# Designing a minibinder for photosystem II extrinsic protein V

The target is photosystem II extrinsic protein V from cyanobacteria.

Target sequence: LTEELRTFPINAQGDTAVLSLKEIKKGQQVFNAACAQCHALGVTRTNPDVNLSPEALALATPPRDNIAALVDYIKNPTTYDGFVEISELHPSLKSSDIFPKMRNISEDDLYNVAGYILLQPKVRGEQWG

Starting binder: GRETFFEVMDRLENRYPDDKDAFLAEMQRVVDERYETDPYIRRLIDRVGRDNIMAFFRIMYAAFVYERQGGPPEAFPRYAFQ

Predicted structure:
Amino acid sequence: LTEELRTFPINAQGDTAVLSLKEIKKGQQVFNAACAQCHALGVTRTNPDVNLSPEALALATPPRDNIAALVDYIKNPTTYDGFVEISELHPSLKSSDIFPKMRNISEDDLYNVAGYILLQPKVRGEQWG
Amino acid sequence: GRETFFEVMDRLENRYPDDKDAFLAEMQRVVDERYETDPYIRRLIDRVGRDNIMAFFRIMYAAFVYERQGGPPEAFPRYAFQ
Repeated sequence: LTEELRTFPINAQGDTAVLSLKEIKKGQQVFNAACAQCHALGVTRTNPDVNLSPEALALATPPRDNIAALVDYIKNPTTYDGFVEISELHPSLKSSDIFPKMRNISEDDLYNVAGYILLQPKVRGEQWG
Repeated sequence: GRETFFEVMDRLENRYPDDKDAFLAEMQRVVDERYETDPYIRRLIDRVGRDNIMAFFRIMYAAFVYERQGGPPEAFPRYAFQ
């Protein structure tokens, strides 16, 4: 994994950050424990019309194609159009009592899993999403 | 106040730990009742879709069963499709 592949947008303004190999590895661990039950390979098993492809993330409301937006989503999950909060039906910091894998999730863990998600289309191509 | 869907799932998973059909039937009844009585839940169901919400409960029940059996978290996606 090159530094270029590990470089991601951190916000909607075009700023970027590089995640280390260690951060990517920790992001993978978080994803497998808390996200993969529905999102393995970037699909959404509960709603196949919406997935984690770069295109689907960019067309969300608000766009979720950067680290800060993905972190915000895991804190405050919504429907794809942004109008309805869905923390009752989606893993989040608000719903850690039902999603035990979300207990003790740190800000670093959120940052790392967001980077892991954005990495996957770069390394898996169309097999992700 | 009213139980969240998460609280209902937890209660019904424990009430029906070996009976997925009973769990899903009870979750269906809660969804139907709240659709009629709670404007927020009606809006949620209208936007997410009833089939998608029931698929969510199905996957969460499978995860509950898998973890009770001591399954490693990384293997769950394979388990859920068998």

All structures and effects on binding described here are computed predictions, plausible perhaps, but never measured.

## 1. Met60Gln, Ala63Val, Pro73Ala and Pro77Ala

These four swaps greatly improve predicted binding over the starting binder. In the binder's helix 4, Met60 rests against the target's Phe99, whereas Gln60 uses its amide to hydrogen-bond to the target's Gln37. Ala63 only grazes Gln37, and the larger Val63 settles against it. In helix 5, Ala73 makes light contacts much as the proline does, and Ala77 keeps the contact with the target's Ala36.

Elsewhere, the binder's Arg2 gains a salt bridge to the target's Glu88, while Phe5 loses a backbone hydrogen bond to that residue. A closer fit around Gln37 may help, as may removing prolines from a helix, but no single swap can be credited. This mutant becomes the working design.

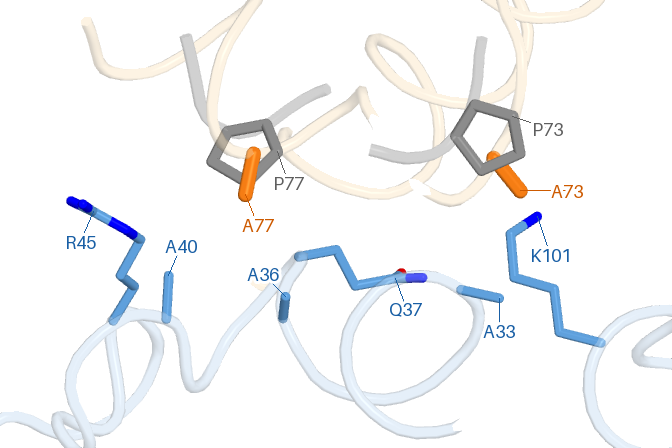
Pro73Ala and Pro77Ala near the target's Ala33, Ala36 and Lys101, with old side chains in gray, new ones in orange and target residues in blue. These views use one predicted model apiece and draw its polar contacts as dashes; a bond that most other predictions lack is treated as absent in the text.

## 2. Tyr40His

Predicted binding is sharply reduced by Tyr40His. The tyrosine, in the binder's helix 3, hydrogen-bonds to the backbone of the target's Glu85, and the mutant cannot be placed reliably on the target. Histidine also forms hydrogen bonds, but it is shorter and probably cannot span this gap. The working design keeps Tyr40.

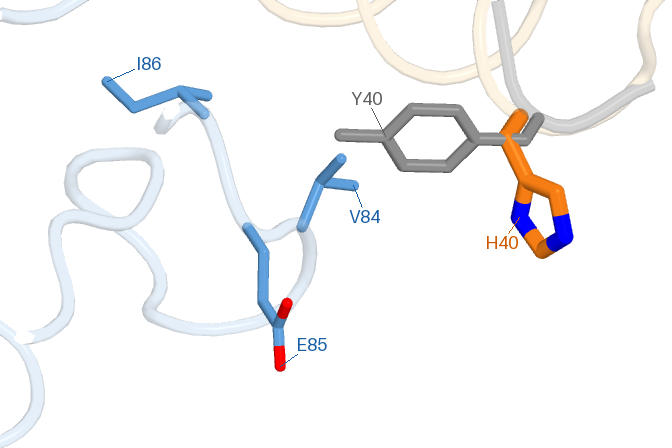
Tyr40His, overlaid on the earlier design's pose, beside the target's Val84, Glu85 and Ile86.

## 3. Ala73Leu

With Ala73Leu in helix 5, predicted binding is reduced. Alanine only brushes the target's Asn32, Ala33 and Lys101, while leucine presses against the latter two. However, the binder's Glu67 loses its salt bridge to Lys101, which suggests that the added bulk disturbs a useful charge pair. Alanine stays.

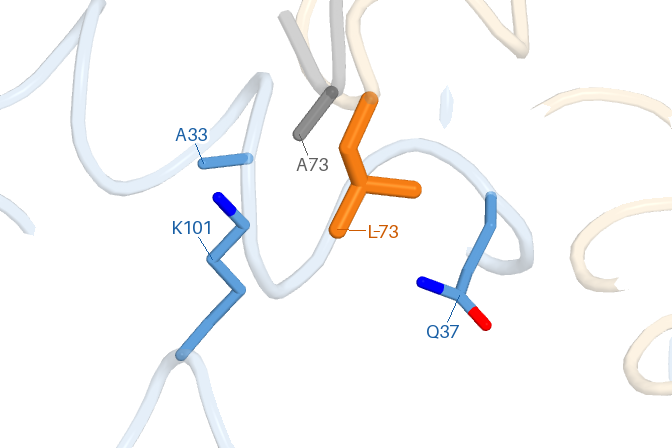
Ala73Leu near the target's Ala33, Gln37 and Lys101.

## 4. Phe5Leu

Phe5Leu greatly reduces predicted binding and is dropped. The phenylalanine, in the binder's helix 1, lies against the target's Glu88 and Leu89, and with leucine no convincing complex emerges. Since leucine is also hydrophobic, the size or flat shape of the ring seems to matter.

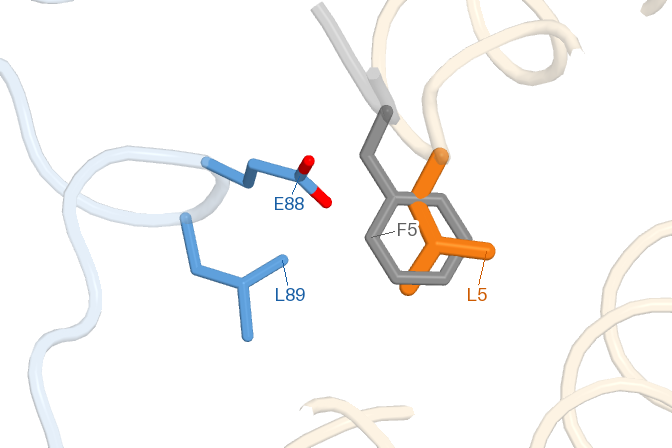
Phe5Leu beside the target's Glu88 and Leu89.

## 5. Phe6Ile, Glu7Leu, Arg47Asp and Phe81Glu

Together, these swaps reduce predicted binding severely and leave the binder's position uncertain. In helix 1, Phe6 normally nestles among the target's Glu88 to Pro91, Ser95, Ile98 and Phe99, and Glu7 touches Ile98. Arg47 in helix 3 forms a salt bridge to the target's Asp81, and Phe81 in helix 5 leans on the target's Arg45.

The mutant shrinks a well-surrounded side chain and replaces the partner of an acid with another acid. Either could be costly, but their effects cannot be separated here. None of the swaps is kept.

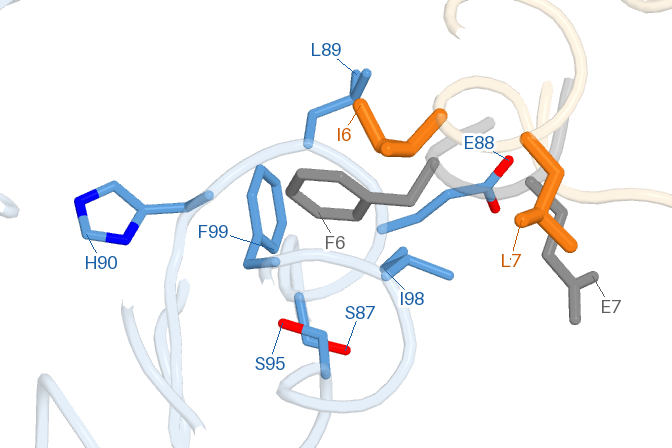
Phe6Ile and Glu7Leu near the target's Glu88, Leu89, His90, Ile98 and Phe99.

## 6. Val48Ala, Asn52His, Ile59Met and Phe76Leu

Predicted binding is much reduced in this mutant, which is set aside. In the working design, Val48 of helix 3 skims the target's Thr79 and Ile86, and Asn52 of helix 4 hydrogen-bonds to the target's Asn47. Ile59 in helix 4 and Phe76 in helix 5 both flank the target's Gln37. Each replacement changes side-chain shape, but with no dependable model of the complex, the responsible swap is unknown.

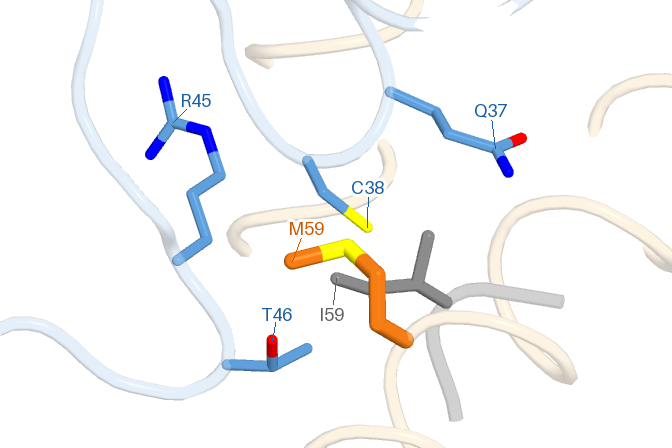
Ile59Met near the target's Gln37, Cys38, Arg45 and Thr46.

## 7. Arg47Glu

Reversing the charge with Arg47Glu reduces predicted binding. The binder's arginine lies along the target's Thr79, Phe83 and Val84 and pairs with Asp81. Glutamate retains only the Val84 contact and brings a negative charge close to Asp81, so repulsion probably replaces attraction. The binder's Phe56 and Phe57 also lose touch with the target's Leu89. Arg47 is retained.

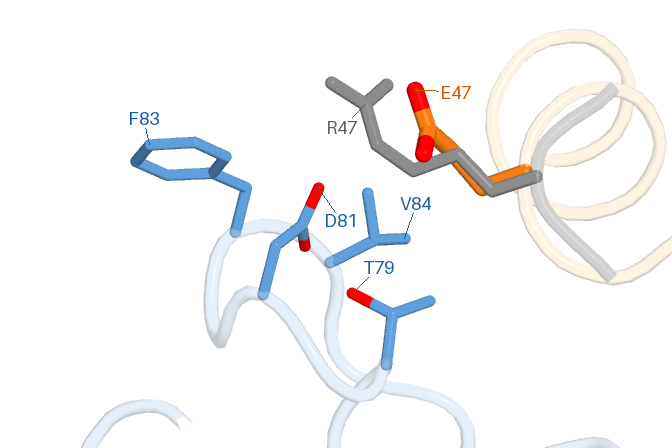
Arg47Glu near the target's Thr79, Asp81, Phe83 and Val84.

## 8. Glu7Lys, Ile53Val, Phe56Tyr and Glu74Ile

This combination greatly reduces predicted binding and yields no trustworthy docked structure. The binder's Ile53 and Phe56, both in helix 4, normally cover the target's Leu89. Valine offers less surface, and tyrosine brings a hydroxyl toward that nonpolar contact. The other swaps remove glutamates that touch the target's Ile98 (Glu7) and its Asn32 and Ala33 (Glu74). Any of these changes could contribute, and all are discarded.

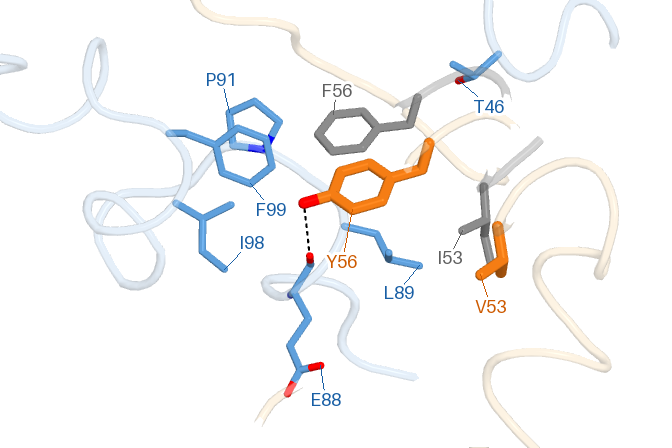
Phe56Tyr and Ile53Val near the target's Thr46, Leu89 and Pro91.

## 9. Arg2Glu, Phe6Leu, Ile41Arg and Ile59Val

The net result of these swaps is reduced predicted binding. Glu2, in the binder's opening loop, gives up the salt bridge to the target's Glu88, but Arg41 in helix 3 forms one where isoleucine had hardly any contact. Leu6 touches Glu88 and makes a backbone hydrogen bond to it, yet loses the rest of phenylalanine's broad footprint. Val59 stays against the target's Gln37 and trades Cys38 for Thr46.

The new bridge may not compensate for the lost packing, although no swap is isolated here. The working design stands.

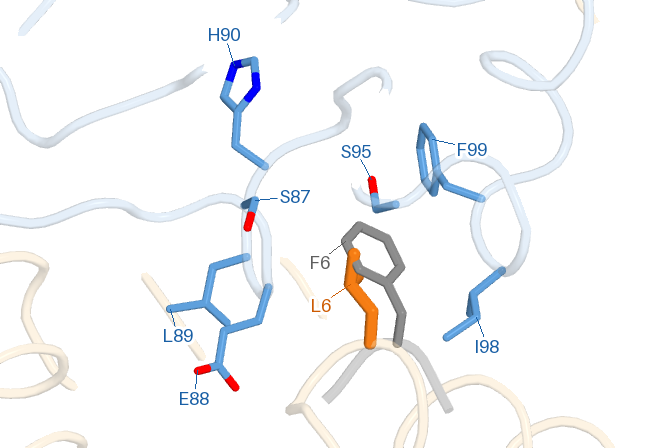
Phe6Leu near the target's Glu88, Leu89, His90, Ile98 and Phe99.

## 10. Arg2Pro

Arg2Pro causes a large reduction in predicted binding and is rejected. Proline cannot form the salt bridge to the target's Glu88 and makes no lasting contact of its own. The binder's Phe6 also loses its contacts with Glu88, Leu89 and His90. Beyond removing a charge, the rigid proline may therefore alter how the start of helix 1 meets the target.

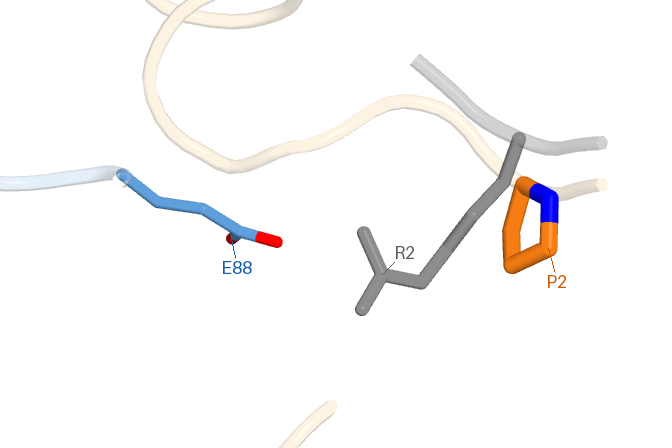
Arg2Pro beside the target's Glu88.

## 11. Tyr40Ile, Arg47Lys, Ile59Ala and Glu74Met

Predicted binding is strongly reduced, and the mutant finds no well-defined position on the target. Ile40 has no side-chain group able to bond to the backbone of the target's Glu85. Lys47 keeps a positive charge for the target's Asp81 but lacks arginine's flat guanidinium. Ala59 offers little to cover the target's Gln37 and Cys38, and Met74 replaces the acid beside its Asn32 and Ala33.

Given mutant 2, losing Tyr40 might be enough, so this result says little about lysine at position 47. Nothing is carried forward.

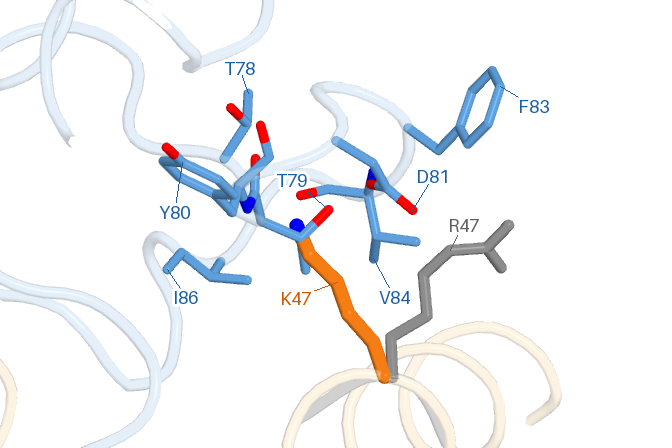
Arg47Lys, superimposed on the earlier design's pose, near the target's Thr79, Asp81, Phe83 and Val84.

## 12. Ala73Glu

With Ala73Glu, predicted binding is greatly reduced. Glutamate makes fuller contact than alanine with the target's Ala33 and Lys101, but forms no salt bridge to the lysine. The binder's Glu74 loses Ala33, and the distant bridge from Arg2 to the target's Glu88 disappears. Taken with mutant 3, this suggests limited room at position 73, although the contacts do not explain the size of the loss. Ala73 remains.

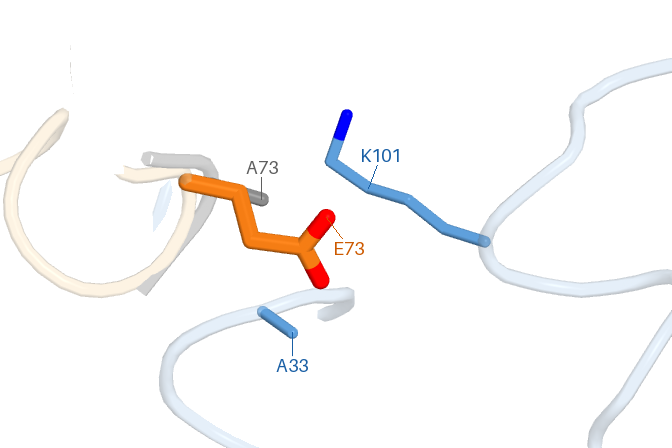
Ala73Glu beside the target's Ala33 and Lys101.

## 13. Phe6Ser, Asn52Leu, Phe57Thr and Phe81Lys

These swaps markedly reduce predicted binding, and no reliable complex is modelled. Small polar residues replace the binder's Phe6 and its helix 4 residue Phe57, both of which contact the target's Leu89. Leu52 lacks the amide that bonds to the target's Asn47, and Lys81 would put a positive charge near its Arg45. Each change is a plausible liability, and the set is dropped.

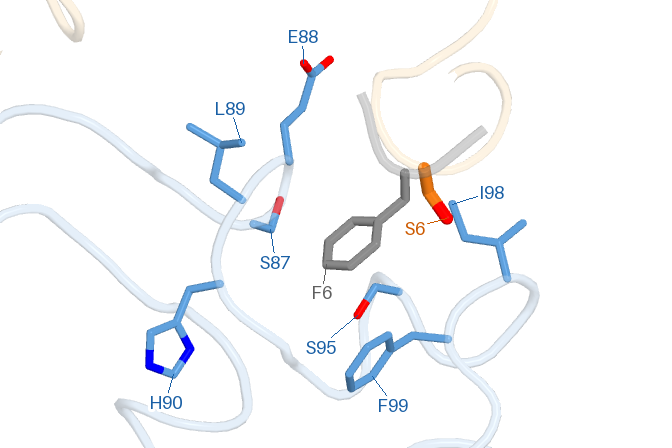
Phe6Ser, placed on the earlier design's pose, near the target's Leu89, His90, Ile98 and Phe99.

## 14. Gln60Ile, Glu67Phe, Ala77Gly and Phe81Lys

A large reduction in predicted binding follows these swaps, with the binding arrangement left unresolved. In helix 4, Ile60 cannot hydrogen-bond to the target's Gln37, and Phe67 cannot form a salt bridge to its Lys101. In helix 5, Gly77 removes the methyl group facing the target's Ala36 and may loosen the helix, while Lys81 again replaces the ring beside Arg45. No single cause can be assigned, and the working design is kept.

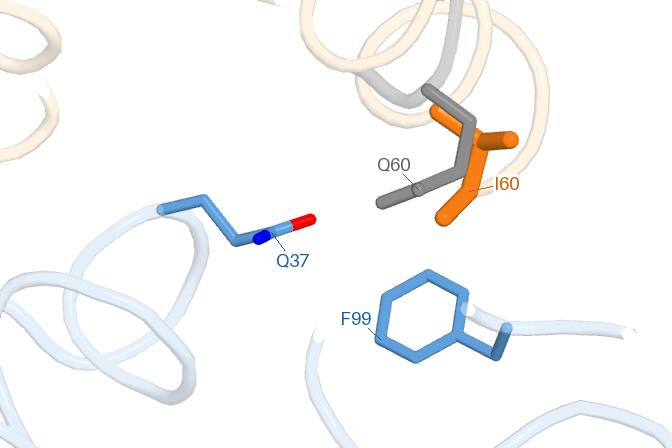
Gln60Ile, overlaid on the earlier design's pose, near the target's Gln37 and Phe99.

## 15. Phe5Asp

Phe5Asp reduces predicted binding steeply and is not adopted. The binder loses the ring that meets the target's Glu88 and Leu89, and its placement becomes unreliable. Aspartate might be repelled by Glu88, but neutral leucine also fares badly here, so loss of the ring is the simpler explanation.

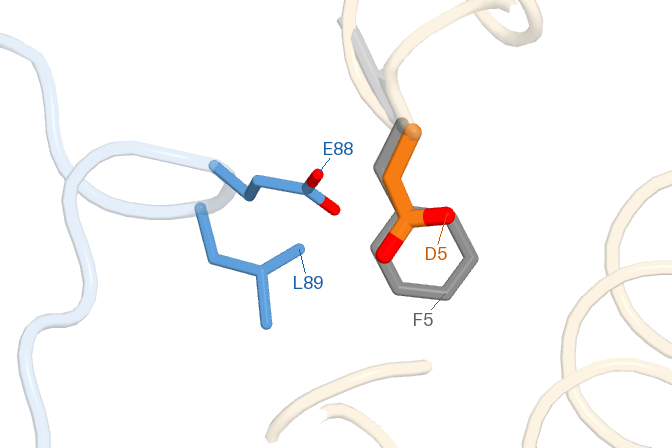
Phe5Asp, superimposed on the earlier design's pose, beside the target's Glu88 and Leu89.

## 16. Ile41Val

Shortening the side chain with Ile41Val reduces predicted binding. The binder's isoleucine only grazes the target's Glu88, and valine has no consistent target contact. The bridge from the binder's Arg2 to Glu88 is also lost, while Phe5 regains its backbone hydrogen bond there. The direct change is too small to explain much, so the effect may be indirect. Ile41 stays.

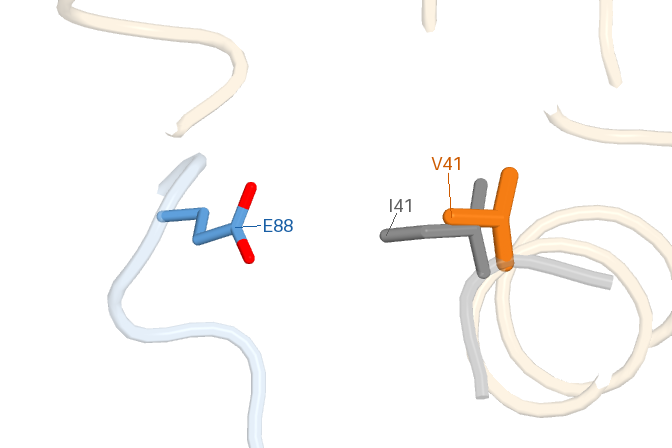
Ile41Val near the target's Glu88.

## 17. Phe6Lys

Predicted binding is heavily reduced by Phe6Lys. Lysine touches the target's Asp97 and Ile98 but abandons the rest of the patch that phenylalanine fills. The binder's Arg2, Thr4 and Phe5 also lose contacts with the target's Glu88 or Leu89. This single swap supports the idea that the ring anchors helix 1, a job poorly suited to a flexible, charged chain. The working design keeps Phe6.

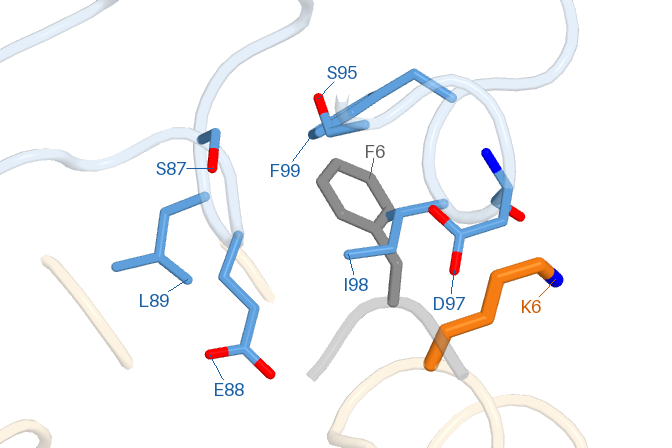
Phe6Lys near the target's Leu89, Asp97, Ile98 and Phe99.

## 18. Phe81Tyr

Phe81Tyr improves predicted binding. Like phenylalanine, the tyrosine in helix 5 lies against the target's Arg45, but it also contacts Gln37 and hydrogen-bonds to that residue's backbone. The binder's Ala55 gains a contact with the target's Thr46 as well. The added hydroxyl probably helps because it finds a polar partner while the ring keeps its packing. This mutant becomes the working design.

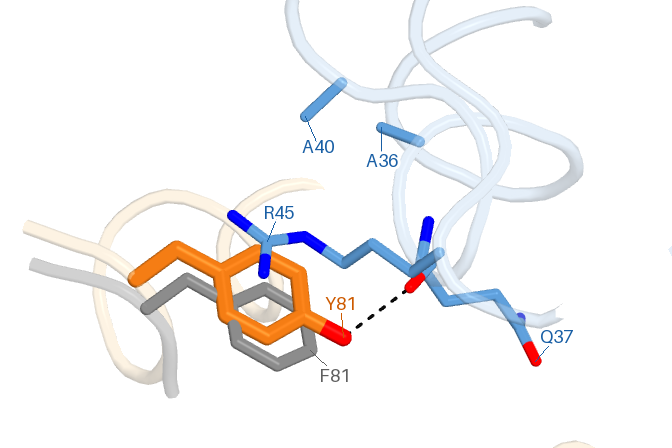
Phe81Tyr near the target's Ala36, Gln37, Ala40 and Arg45.

## 19. Leu44Ile

Against the working design with Tyr81, Leu44Ile reduces predicted binding. Both side chains, in helix 3, touch the target's Val84, Ile86 and Leu89. Elsewhere, the binder's Asn52 gains a hydrogen bond to the target's Asn47, but Phe5, Ala55 and Phe56 lose contacts with Glu88, Thr46 and Leu89, respectively. Isoleucine branches closer to the backbone and may shift the surrounding fit. Leu44 is retained.

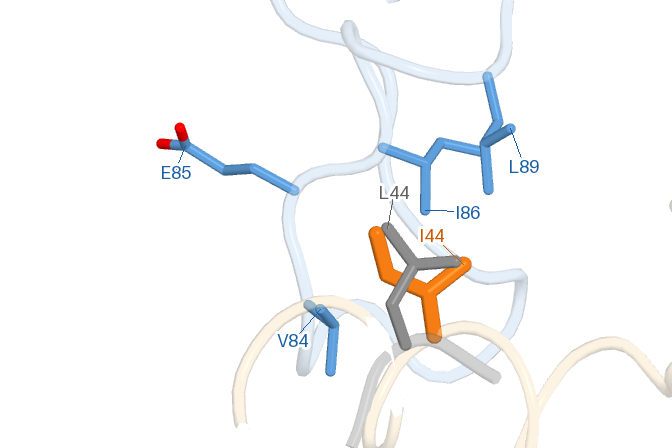
Leu44Ile near the target's Val84, Ile86 and Leu89.

## What the target wants from a binder

The best design overall is mutant 18, which carries Met60Gln, Ala63Val, Pro73Ala, Pro77Ala and Phe81Tyr. Its interface is modelled with confidence, and predicted binding is greatly improved over the start.

Final binder: GRETFFEVMDRLENRYPDDKDAFLAEMQRVVDERYETDPYIRRLIDRVGRDNIMAFFRIQYAVFVYERQGGPAEAFARYAYQ

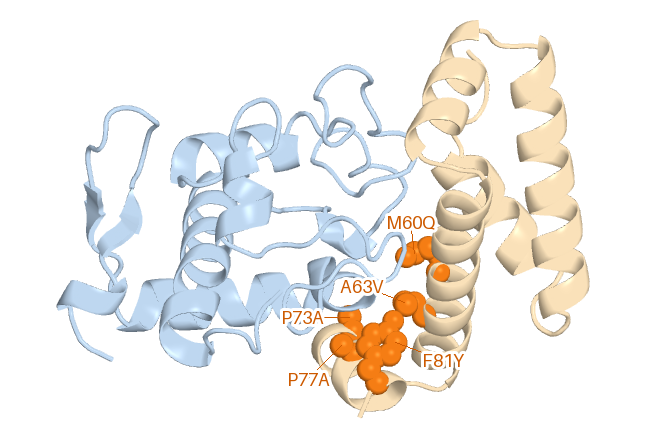
The final complex, with the target in pale blue, the binder in pale orange and side chains that differ from the start as orange spheres.

The predictions favor hydrophobic cover for the target loop around Leu89. Phenylalanines at binder positions 5 and 6 and leucine at 44 are each supported by single swaps. Ile53, Phe56 and Phe57 complete the patch, although they are changed only in combinations.

Around this patch, the predictions favor polar groups with the right reach and charge: Tyr40 for the backbone of the target's Glu85, Arg47 for its Asp81 and Tyr81 for the backbone of its Gln37. The binder's Gln60 and Val63 also meet Gln37, and Glu67 pairs with the target's Lys101, but their separate contributions are untested. Arg2 and Ile41 appear worth keeping, even though neither holds a steady contact in the final model.

The predictions argue against losing the rings at binder positions 5 and 6, placing an acid at 47, putting proline at 2 or enlarging Ala73. Even swaps between similar hydrophobic residues can be costly, so this target appears to require the right side-chain shape as well as the right chemistry.